# Reading an interface through its variants: a minibinder against tRNA-uridine aminocarboxypropyltransferase

Target sequence: MAKKNNFPIDAKKNNREECYACYRAKKNCLCGSVKPFFTKMRFVILMHTKEARKQRTGTARLAKLCLKNAELLIGTEFTQNERVNSLLQDPSYSPFVLYPGPKAVNFKTLGNALPAEGKTLLIFVIDGTWACAKSLLNKSRNIRALPRLSFSRSYMSGFAIKKQPREHCVSTIEALYYLCEEAQEAGYEKLNAANEILMVIFKKLVDTQLNYQMGKDRGRQYKKPKKVPGDLNA

Starting binder sequence: NDPDDIPIYELNDTSEDDDDNVIILKVFARYIDGERHVFARVYRNFKLVFEFKTTSQQLAIDVGLAVVDALR

Here is the predicted structure of the unmutated complex.
Amino acid sequence: MAKKNNFPIDAKKNNREECYACYRAKKNCLCGSVKPFFTKMRFVILMHTKEARKQRTGTARLAKLCLKNAELLIGTEFTQNERVNSLLQDPSYSPFVLYPGPKAVNFKTLGNALPAEGKTLLIFVIDGTWACAKSLLNKSRNIRALPRLSFSRSYMSGFAIKKQPREHCVSTIEALYYLCEEAQEAGYEKLNAANEILMVIFKKLVDTQLNYQMGKDRGRQYKKPKKVPGDLNA
Amino acid sequence: NDPDDIPIYELNDTSEDDDDNVIILKVFARYIDGERHVFARVYRNFKLVFEFKTTSQQLAIDVGLAVVDALR
Repeated sequence: MAKKNNFPIDAKKNNREECYACYRAKKNCLCGSVKPFFTKMRFVILMHTKEARKQRTGTARLAKLCLKNAELLIGTEFTQNERVNSLLQDPSYSPFVLYPGPKAVNFKTLGNALPAEGKTLLIFVIDGTWACAKSLLNKSRNIRALPRLSFSRSYMSGFAIKKQPREHCVSTIEALYYLCEEAQEAGYEKLNAANEILMVIFKKLVDTQLNYQMGKDRGRQYKKPKKVPGDLNA
Repeated sequence: NDPDDIPIYELNDTSEDDDDNVIILKVFARYIDGERHVFARVYRNFKLVFEFKTTSQQLAIDVGLAVVDALR
């Protein structure tokens, strides 16, 4: 066992460089904490272009890194995207888009809608603000035409510490975690807790974000660092 | 990562049976002397092992995927 999960790609670069895989600053890189796992269902993340450079708060690339078989496409709409259409034309897939709506199914109701033997669930997950995700879906006629998959429960996002606690939107990494949980409950997946890594990584990201926010608030006060006890310059 | 690069497509393809064979494909656009070029880079175990440059986005993806299949 000579290799570790946290292989540095550019270990000799200065600390302002971004990790090529997670796009976070090297000092805040979480790739060393990642332990990839395999799923029967296949995920395709459709990342809105506005999200492609949000390394500090974005969860989609970290979630992708936790999966052994995940794809990510960047764009504002995908109607004529050849890779997406190639996947949709592949008869081995049963495609869905993760998106709410009155006709959305979930793993509890999928019963007779589960793919025929030999087919793989292919789940398109949209990464973006609600407004960006809605725009991406509306513009992407091929994705909009897919049957919708939603959660069988309401989930509260762990990022909602000071936000809107009644908001039902979860981050991409949380969405993938809950999909894995619900797929296991339905008997479609057997992951033996391998998907818990998604929430381990998410909690590390939340902790990093809280420390950043605390440091940013202190920086705006234009105060010298103090040696006194209690200086919490995070 | 070059801050001027425009991400297009990314793939993780790690063998189901081999945690020591982590394969990552990145496809992105970069402007060189005002001309748009599309790169496919394949990393195996976090080390760059293949790079392909073209003007066709789909060719970059297709070549990248073929290399991933060969490394699997």

The target is a tRNA-uridine aminocarboxypropyltransferase, or possibly one domain of it, from an unclassified member of the Elusimicrobiota. The minibinder has 72 residues. Every structure and every effect on binding described here is computed, not measured.

The binder's first strand pairs, backbone to backbone, with the target strand running from Ala70 to Ile74. Around this pairing the target presents positive side chains, including Arg53, Arg61, Lys64, Lys68 and Arg83, and the negative Glu71. It also offers aromatic and nonpolar surface at Tyr20, Tyr23, Pro36, Phe38 and Leu65.

All mutations are in the binder. Each variant is made from, and compared with, the best design so far, called the parent.

## 1. Valine 22 to isoleucine and leucine 65 to isoleucine

The binder's Val22 sits in a loop and has no lasting contact with the target, while its Leu65, in the helix, rests against target Arg83. With both mutations, the predicted association improves greatly, and this variant becomes the parent.

Ile22 reaches target Pro36, and Ile65 stays against Arg83. The binder's Asn12 gains hydrogen bonds to the target backbone, although its Thr14 and Glu16 lose some contacts. The extra carbon at position 22 may fill a nonpolar gap, but neither mutation can be credited alone.

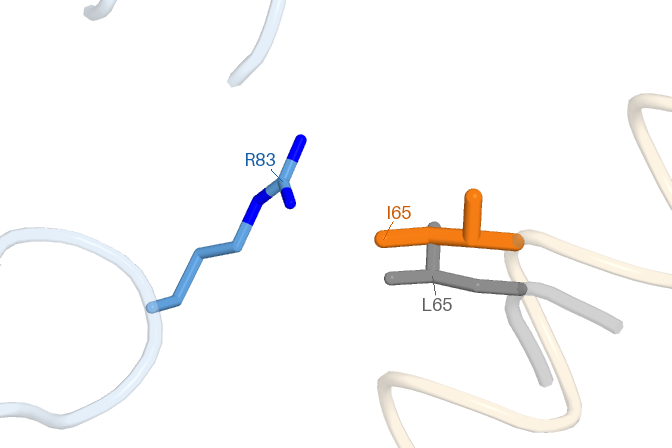
Leucine 65 to isoleucine beside target Arg83, with the old side chain in gray, the new one in orange and the target in blue. In every panel, a dashed line is a polar contact in that particular model; the description keeps to bonds found in a majority of the models.

## 2. Asparagine 1 to glutamine and isoleucine 65 to arginine

Asn1 hydrogen-bonds to the backbone of target Cys19 and lies against target Tyr20 and Tyr23. Ile65 touches target Arg83. In computed binding, this variant is impaired, so the parent stays.

Gln1 only grazes the tyrosines and loses the hydrogen bond. Arg65 forms a salt bridge with target Glu71, but brings its positive charge close to target Arg42 and Arg83. The loosened terminus, charge repulsion or both could outweigh the new bridge.

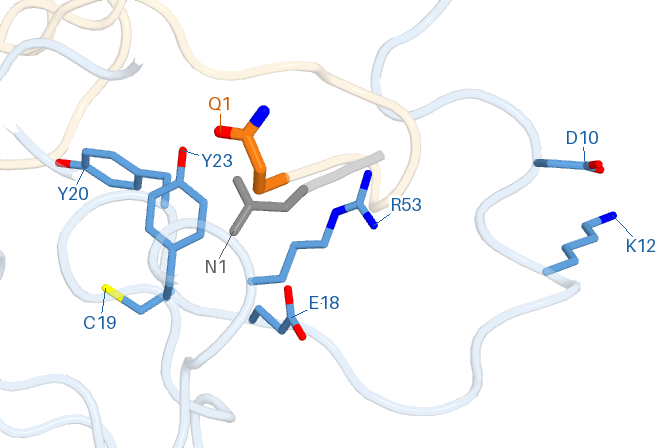
Asparagine 1 to glutamine, with target Glu18, Cys19, Tyr20, Tyr23 and Arg53 among the residues drawn.

## 3. Asparagine 21 to valine and isoleucine 65 to alanine

Loop residue Asn21 has no regular partner on the target, whereas Ile65 leans on target Arg83. The two mutations leave a weaker predicted binder and are dropped.

Neither new residue holds a contact. Alanine is probably too short to reach the hydrocarbon part of Arg83, though an effect of valine on the loop cannot be excluded.

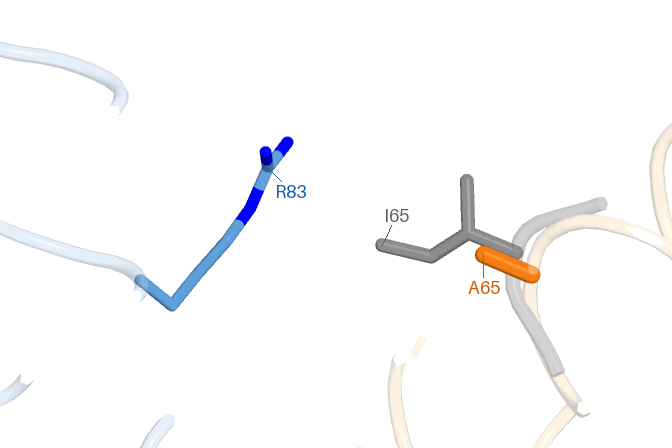
Isoleucine 65 to alanine, shown with target Arg83.

## 4. Leucine 11 to lysine

Leu11, on the first strand, touches target Asn69. Lysine is expected to make binding neither tighter nor looser than the parent's, and the parent is retained.

Lys11 hydrogen-bonds to Asn69 and forms a salt bridge with target Glu71. However, it also approaches the positive target Arg83, and the binder's Asn12 loses hydrogen bonds to the target backbone. The gains and losses plausibly cancel.

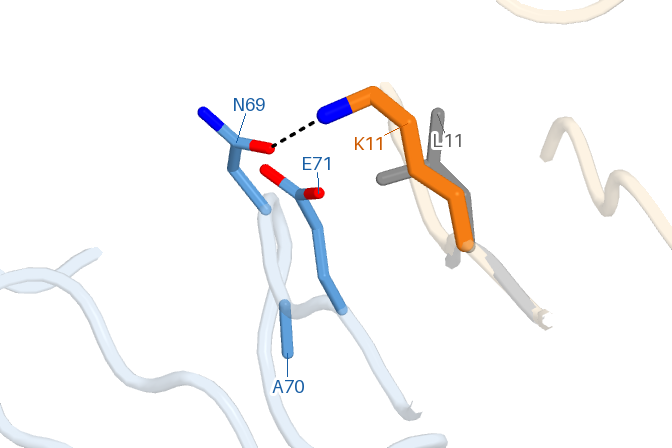
Leucine 11 to lysine alongside target Asn69, Ala70 and Glu71.

## 5. Threonine 14 to glutamate and lysine 47 to glutamine

Thr14 lies in a loop against target Pro36 and Lys68, and Lys47, on the fourth strand, just brushes target Tyr20. Modelled in complex with the target, the variant appears to be a far weaker binder and is set aside.

It cannot be placed reliably on the target, so there are no new contacts to read. Glutamate may fit poorly where the smaller threonine sits, or the loss of lysine may matter. The pair does not separate these possibilities.

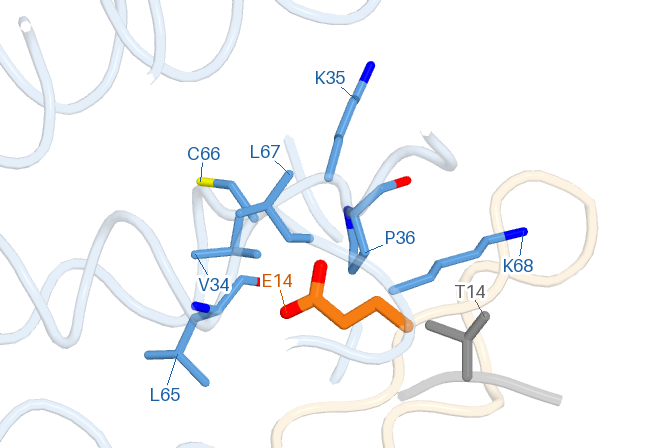
Threonine 14 to glutamate, overlaid on the parent's pose near target Pro36, Leu67 and Lys68.

## 6. Lysine 47 to tyrosine

Here Lys47, with its glancing contact to target Tyr20, changes alone. With tyrosine, the predicted association deteriorates sharply, and the parent keeps its lysine.

No dependable bound arrangement emerges, and so faint a contact does not explain the loss. Both variants that remove Lys47 fare badly, which suggests a role for its charge or for its place in the binder's fold.

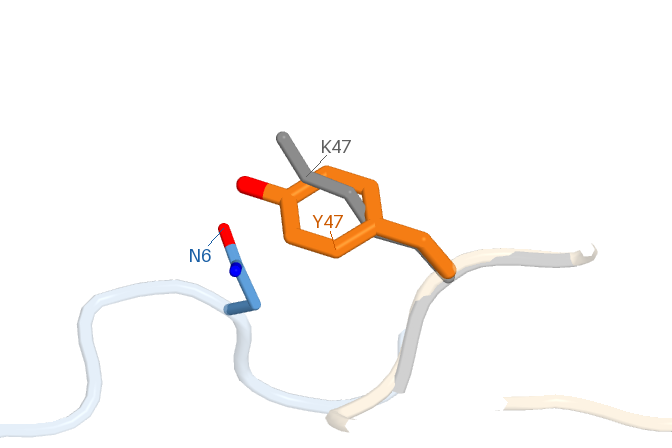
Lysine 47 to tyrosine, overlaid on the parent's pose near target Asn6.

## 7. Isoleucine 24 to leucine and valine 68 to alanine

In the parent, Ile24 on the second strand touches target Leu65, and Val68 in the helix makes no persistent target contact. Predicted binding is improved, and both mutations are carried forward.

Leu24 still meets target Leu65, and Ala68 remains without a partner. Elsewhere, the binder's Glu16 regains its contacts with target Phe38 and Lys68, while its Asp2, Leu11 and Asn12 give up contacts. A small shift in how the binder sits may be responsible, arising from either mutation or both.

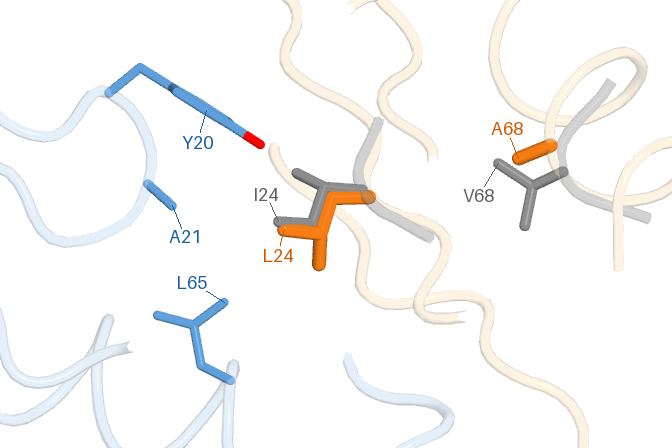
Isoleucine 24 to leucine and valine 68 to alanine, with target Tyr20, Ala21 and Leu65.

## 8. Glutamate 10 to glycine and aspartate 13 to tyrosine

Glu10, on the first strand, forms salt bridges with target Arg61 and Lys64 and pairs its backbone with target Leu72. Loop residue Asp13 only skims target Lys68. The mutations are predicted to make binding far looser than the parent's and are not kept.

The model finds no trustworthy placement. Glycine cannot form salt bridges and tends to destabilize strands, making it the likelier cause, although Tyr13 may contribute.

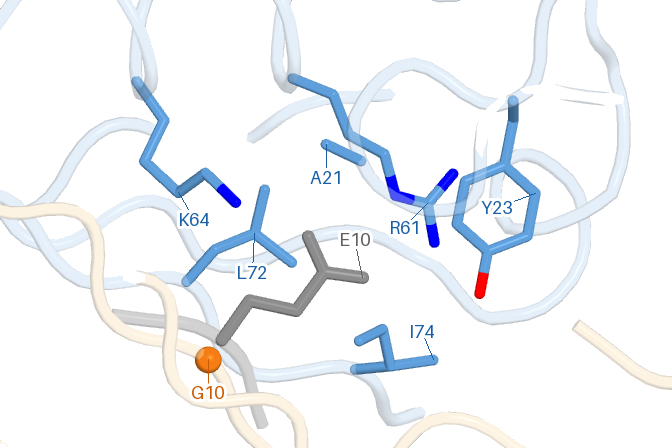
Glutamate 10 to glycine, superimposed on the parent's pose near target Arg61, Lys64 and Leu72.

## 9. Valine 49 to aspartate

Val49 lies on the fourth strand and has no sustained contact with the target. In the modelled complex, the variant looks like a much weaker binder, so valine stays.

Asp49 has no target partner either, yet contacts fall away elsewhere: binder Asn1 with target Glu18, binder Glu16 with target Lys68, and binder Leu24 with target Leu65. Aspartate suits strands much less than valine does, so it may disturb the sheet that supports the interface.

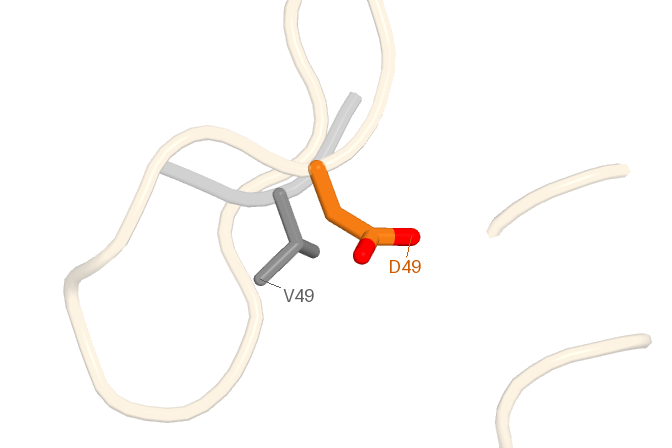
Valine 49 to aspartate, with no target residue near enough to be drawn.

## 10. Proline 3 to glutamate and leucine 24 to phenylalanine

Pro3, in the opening loop, hydrogen-bonds through its backbone to target Arg53, and Leu24 rests on target Leu65. The mutations leave a predicted binder about as good as the parent, which remains in place.

Glu3 loses that bond and merely grazes target Lys13, while Phe24 settles against target Tyr20 and Ala21. The binder's Asn1 loses contacts as its Pro7, Asn12 and Asp13 gain them, apparently an even exchange.

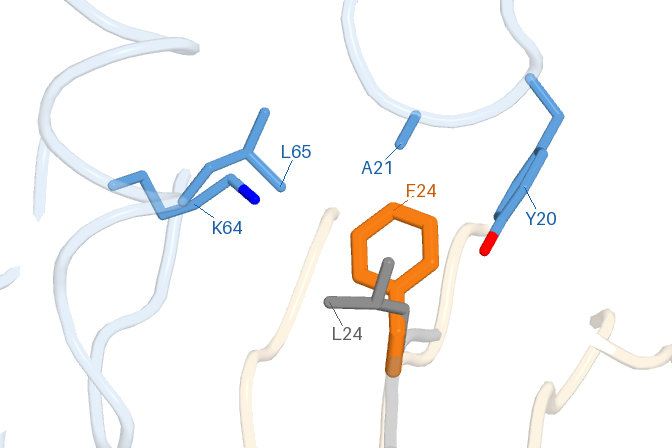
Leucine 24 to phenylalanine among target Tyr20, Ala21, Lys64 and Leu65.

## 11. Glutamate 16 to aspartate

Loop residue Glu16 lies against target Phe38, and its backbone hydrogen-bonds to target Lys68. With aspartate, the computed association deteriorates greatly, and the mutation is discarded.

Asp16 keeps the charge and the backbone bond but no longer touches Phe38. Glutamate's additional methylene probably supplies the reach to that ring. A substitution that conserves charge need not conserve packing.

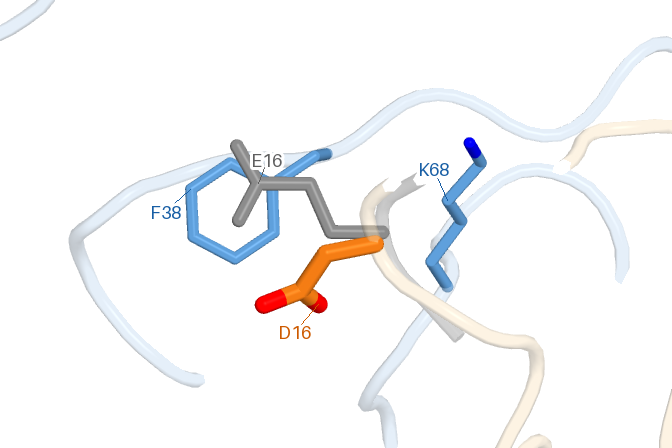
Glutamate 16 to aspartate, shown with target Phe38 and Lys68.

## 12. Asparagine 12 to aspartate

Asn12, on the first strand, hydrogen-bonds to the backbone of target Leu65 and Leu67, nestles against target Leu67 and Lys68, and pairs its backbone with target Ala70. In predicted binding, the variant is severely impaired, and the parent stands.

No reliable complex is obtained. Asparagine's amide can donate hydrogen bonds to backbone carbonyls, which aspartate's carboxylate cannot. The mutation likely sets a negative charge against oxygens that need a donor.

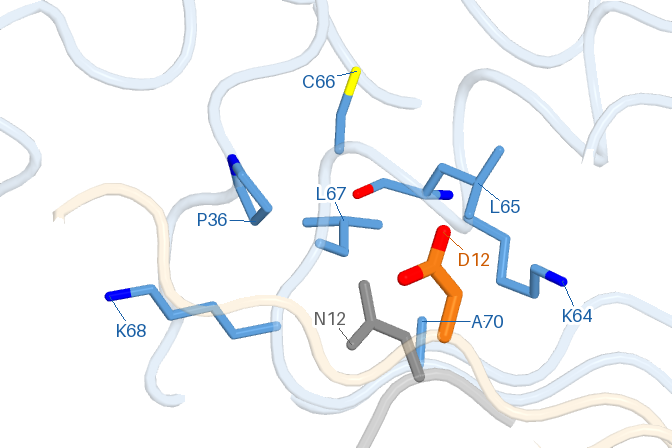
Asparagine 12 to aspartate, placed on the parent's pose near target Leu65, Leu67, Lys68 and Ala70.

## 13. Proline 7 to isoleucine

Pro7 sits early in the first strand, against target Ile74. Isoleucine leaves a weaker binder in the prediction and is not adopted.

Ile7 keeps that contact and adds target Tyr23, but the binder's Lys26 loses its packing against the same ring. Isoleucine may displace the lysine, or proline's rigidity may help position the strand.

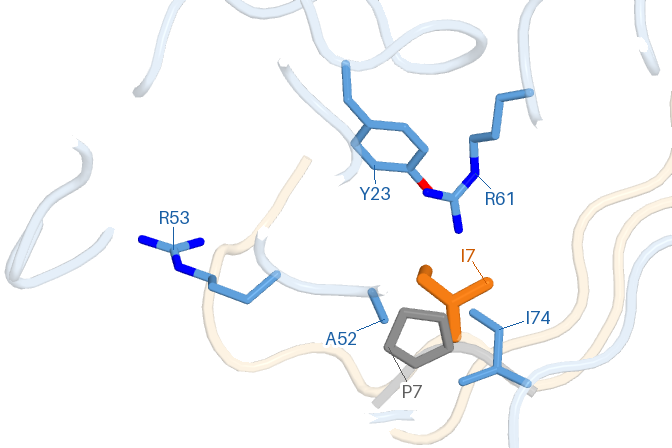
Proline 7 to isoleucine near target Tyr23, Arg53 and Ile74.

## 14. Tyrosine 43 to isoleucine and glutamate 51 to arginine

Tyr43, on the third strand, contacts target Tyr20, while Glu51, on the fourth, hardly reaches target Asn6. Together the mutations are expected to make binding looser than the parent's, so neither is kept.

Ile43 still touches Tyr20, Arg51 finds no stable partner, and the binder's Ile65 parts from target Arg83. The cost could come from losing the aromatic ring, from reversing the charge, or from both.

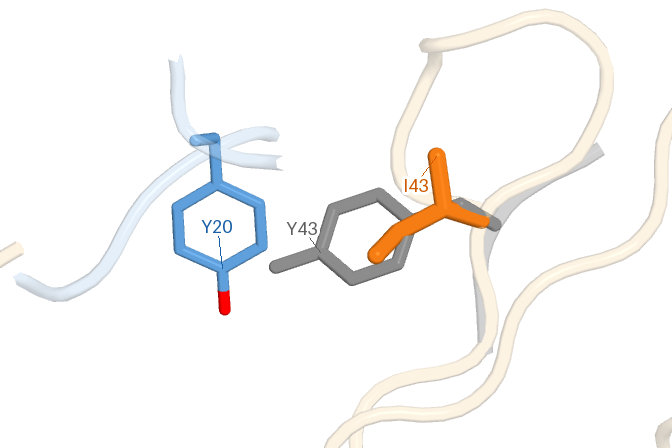
Tyrosine 43 to isoleucine beside target Tyr20.

## 15. Leucine 11 to lysine

The mutation from variant 4 is now made in a parent carrying Leu24 and Ala68, where Leu11 touches target Glu71. Modelled with the target, this variant appears to be a stronger binder and becomes the parent.

Lys11 lies against Glu71 without a salt bridge, close to target Arg42 and Arg83, and the backbone of binder Asp2 regains its hydrogen bond to target Arg53. The local contacts do not readily explain the gain. Since the same mutation is neutral in variant 4, its value may depend on the surrounding sequence.

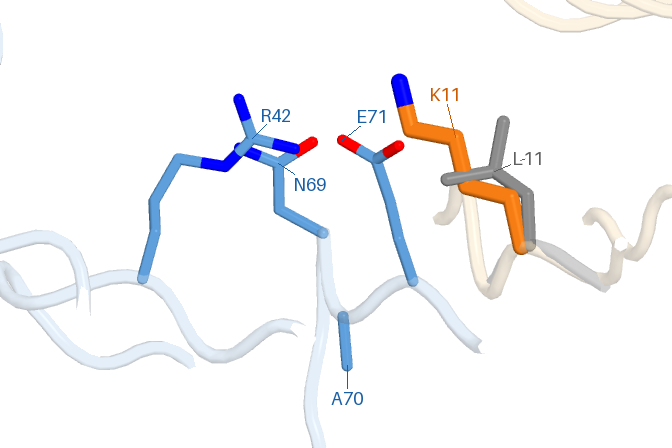
Leucine 11 to lysine with target Arg42, Asn69, Ala70 and Glu71.

## 16. Phenylalanine 46 to tryptophan

Loop residue Phe46 fits against target Tyr20, Ala21 and Cys31, and its backbone hydrogen-bonds to that tyrosine. With tryptophan, the predicted association seems to hold, and the parent is unchanged.

Trp46 keeps the hydrogen bond and the contacts with Ala21 and Cys31, but trades packing against Tyr20 for target Phe7 and Leu65. This patch seems to accept either aromatic side chain.

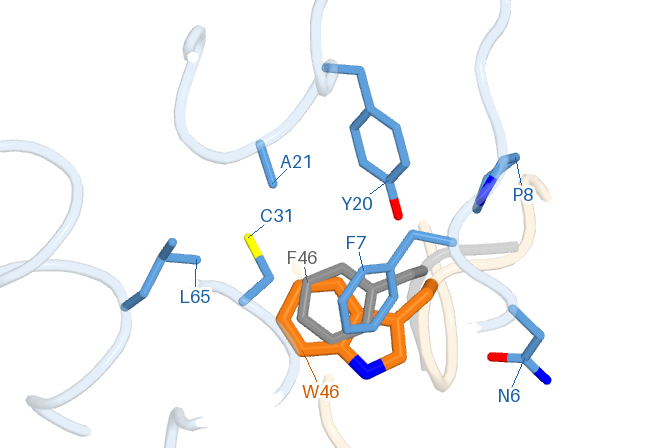
Phenylalanine 46 to tryptophan among target Phe7, Tyr20, Ala21, Cys31 and Leu65.

## 17. Isoleucine 8 to lysine

Ile8, on the first strand, pairs its backbone with target Ile74. Lysine leaves a far weaker predicted binder and is rejected.

The variant has no well-defined position on the target. Lysine could in principle make the same backbone bond, so the loss may reflect isoleucine's preference for strands or its packing within the binder.

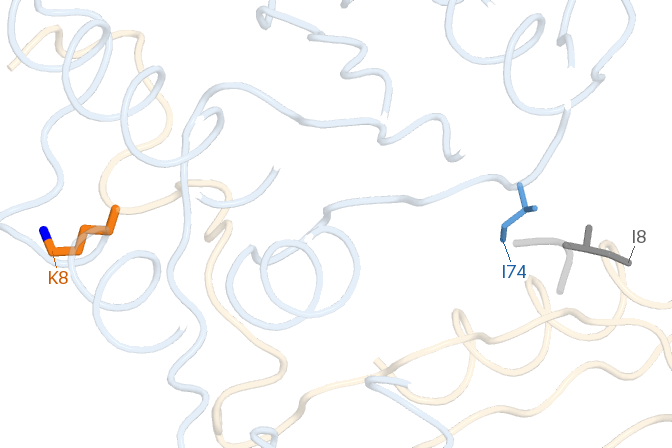
Isoleucine 8 to lysine, superimposed on the parent's pose beside target Ile74.

## What this target wants from a binder

The best design overall is variant 15, which is predicted to bind far better than the start and has a confidently modelled interface. It carries leucine 11 to lysine, valine 22 to isoleucine, isoleucine 24 to leucine, leucine 65 to isoleucine and valine 68 to alanine.

Final binder sequence: NDPDDIPIYEKNDTSEDDDDNIILLKVFARYIDGERHVFARVYRNFKLVFEFKTTSQQLAIDVGIAVADALR

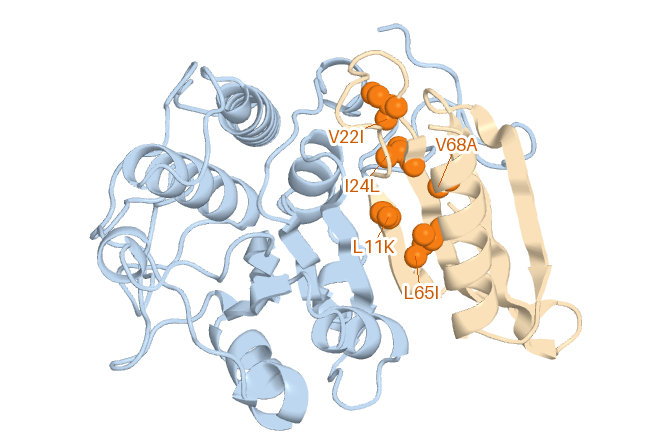
The whole final complex, with the target in pale blue, the binder in pale orange and the side chains that differ from the start as orange spheres.

The predictions favor a binder strand paired with target Ala70 to Ile74. Along it they prefer proline at position 7, isoleucine at 8 and a hydrogen-bond-donating asparagine at 12. Glutamate at 10, facing target Arg61 and Lys64, probably matters too. Lysine at 11 is neutral or helpful, depending on the parent.

Around that strand, the models favor side chains long enough to reach nonpolar surface, most clearly glutamate at 16 against target Phe38. Phenylalanine and tryptophan serve about equally at 46. Evidence from paired mutations is less direct, but supports isoleucine at 22 against target Pro36, isoleucine at 65 against target Arg83, a hydrophobic residue at 24, and asparagine at 1 and tyrosine at 43 near target Tyr20.

The predictions argue against aspartate at binder positions 12, 16 and 49, lysine at 8, and probably glycine at 10 or replacement of Lys47. They also favor caution with sheet residues that scarcely meet the target, since these may hold the contacting residues in place.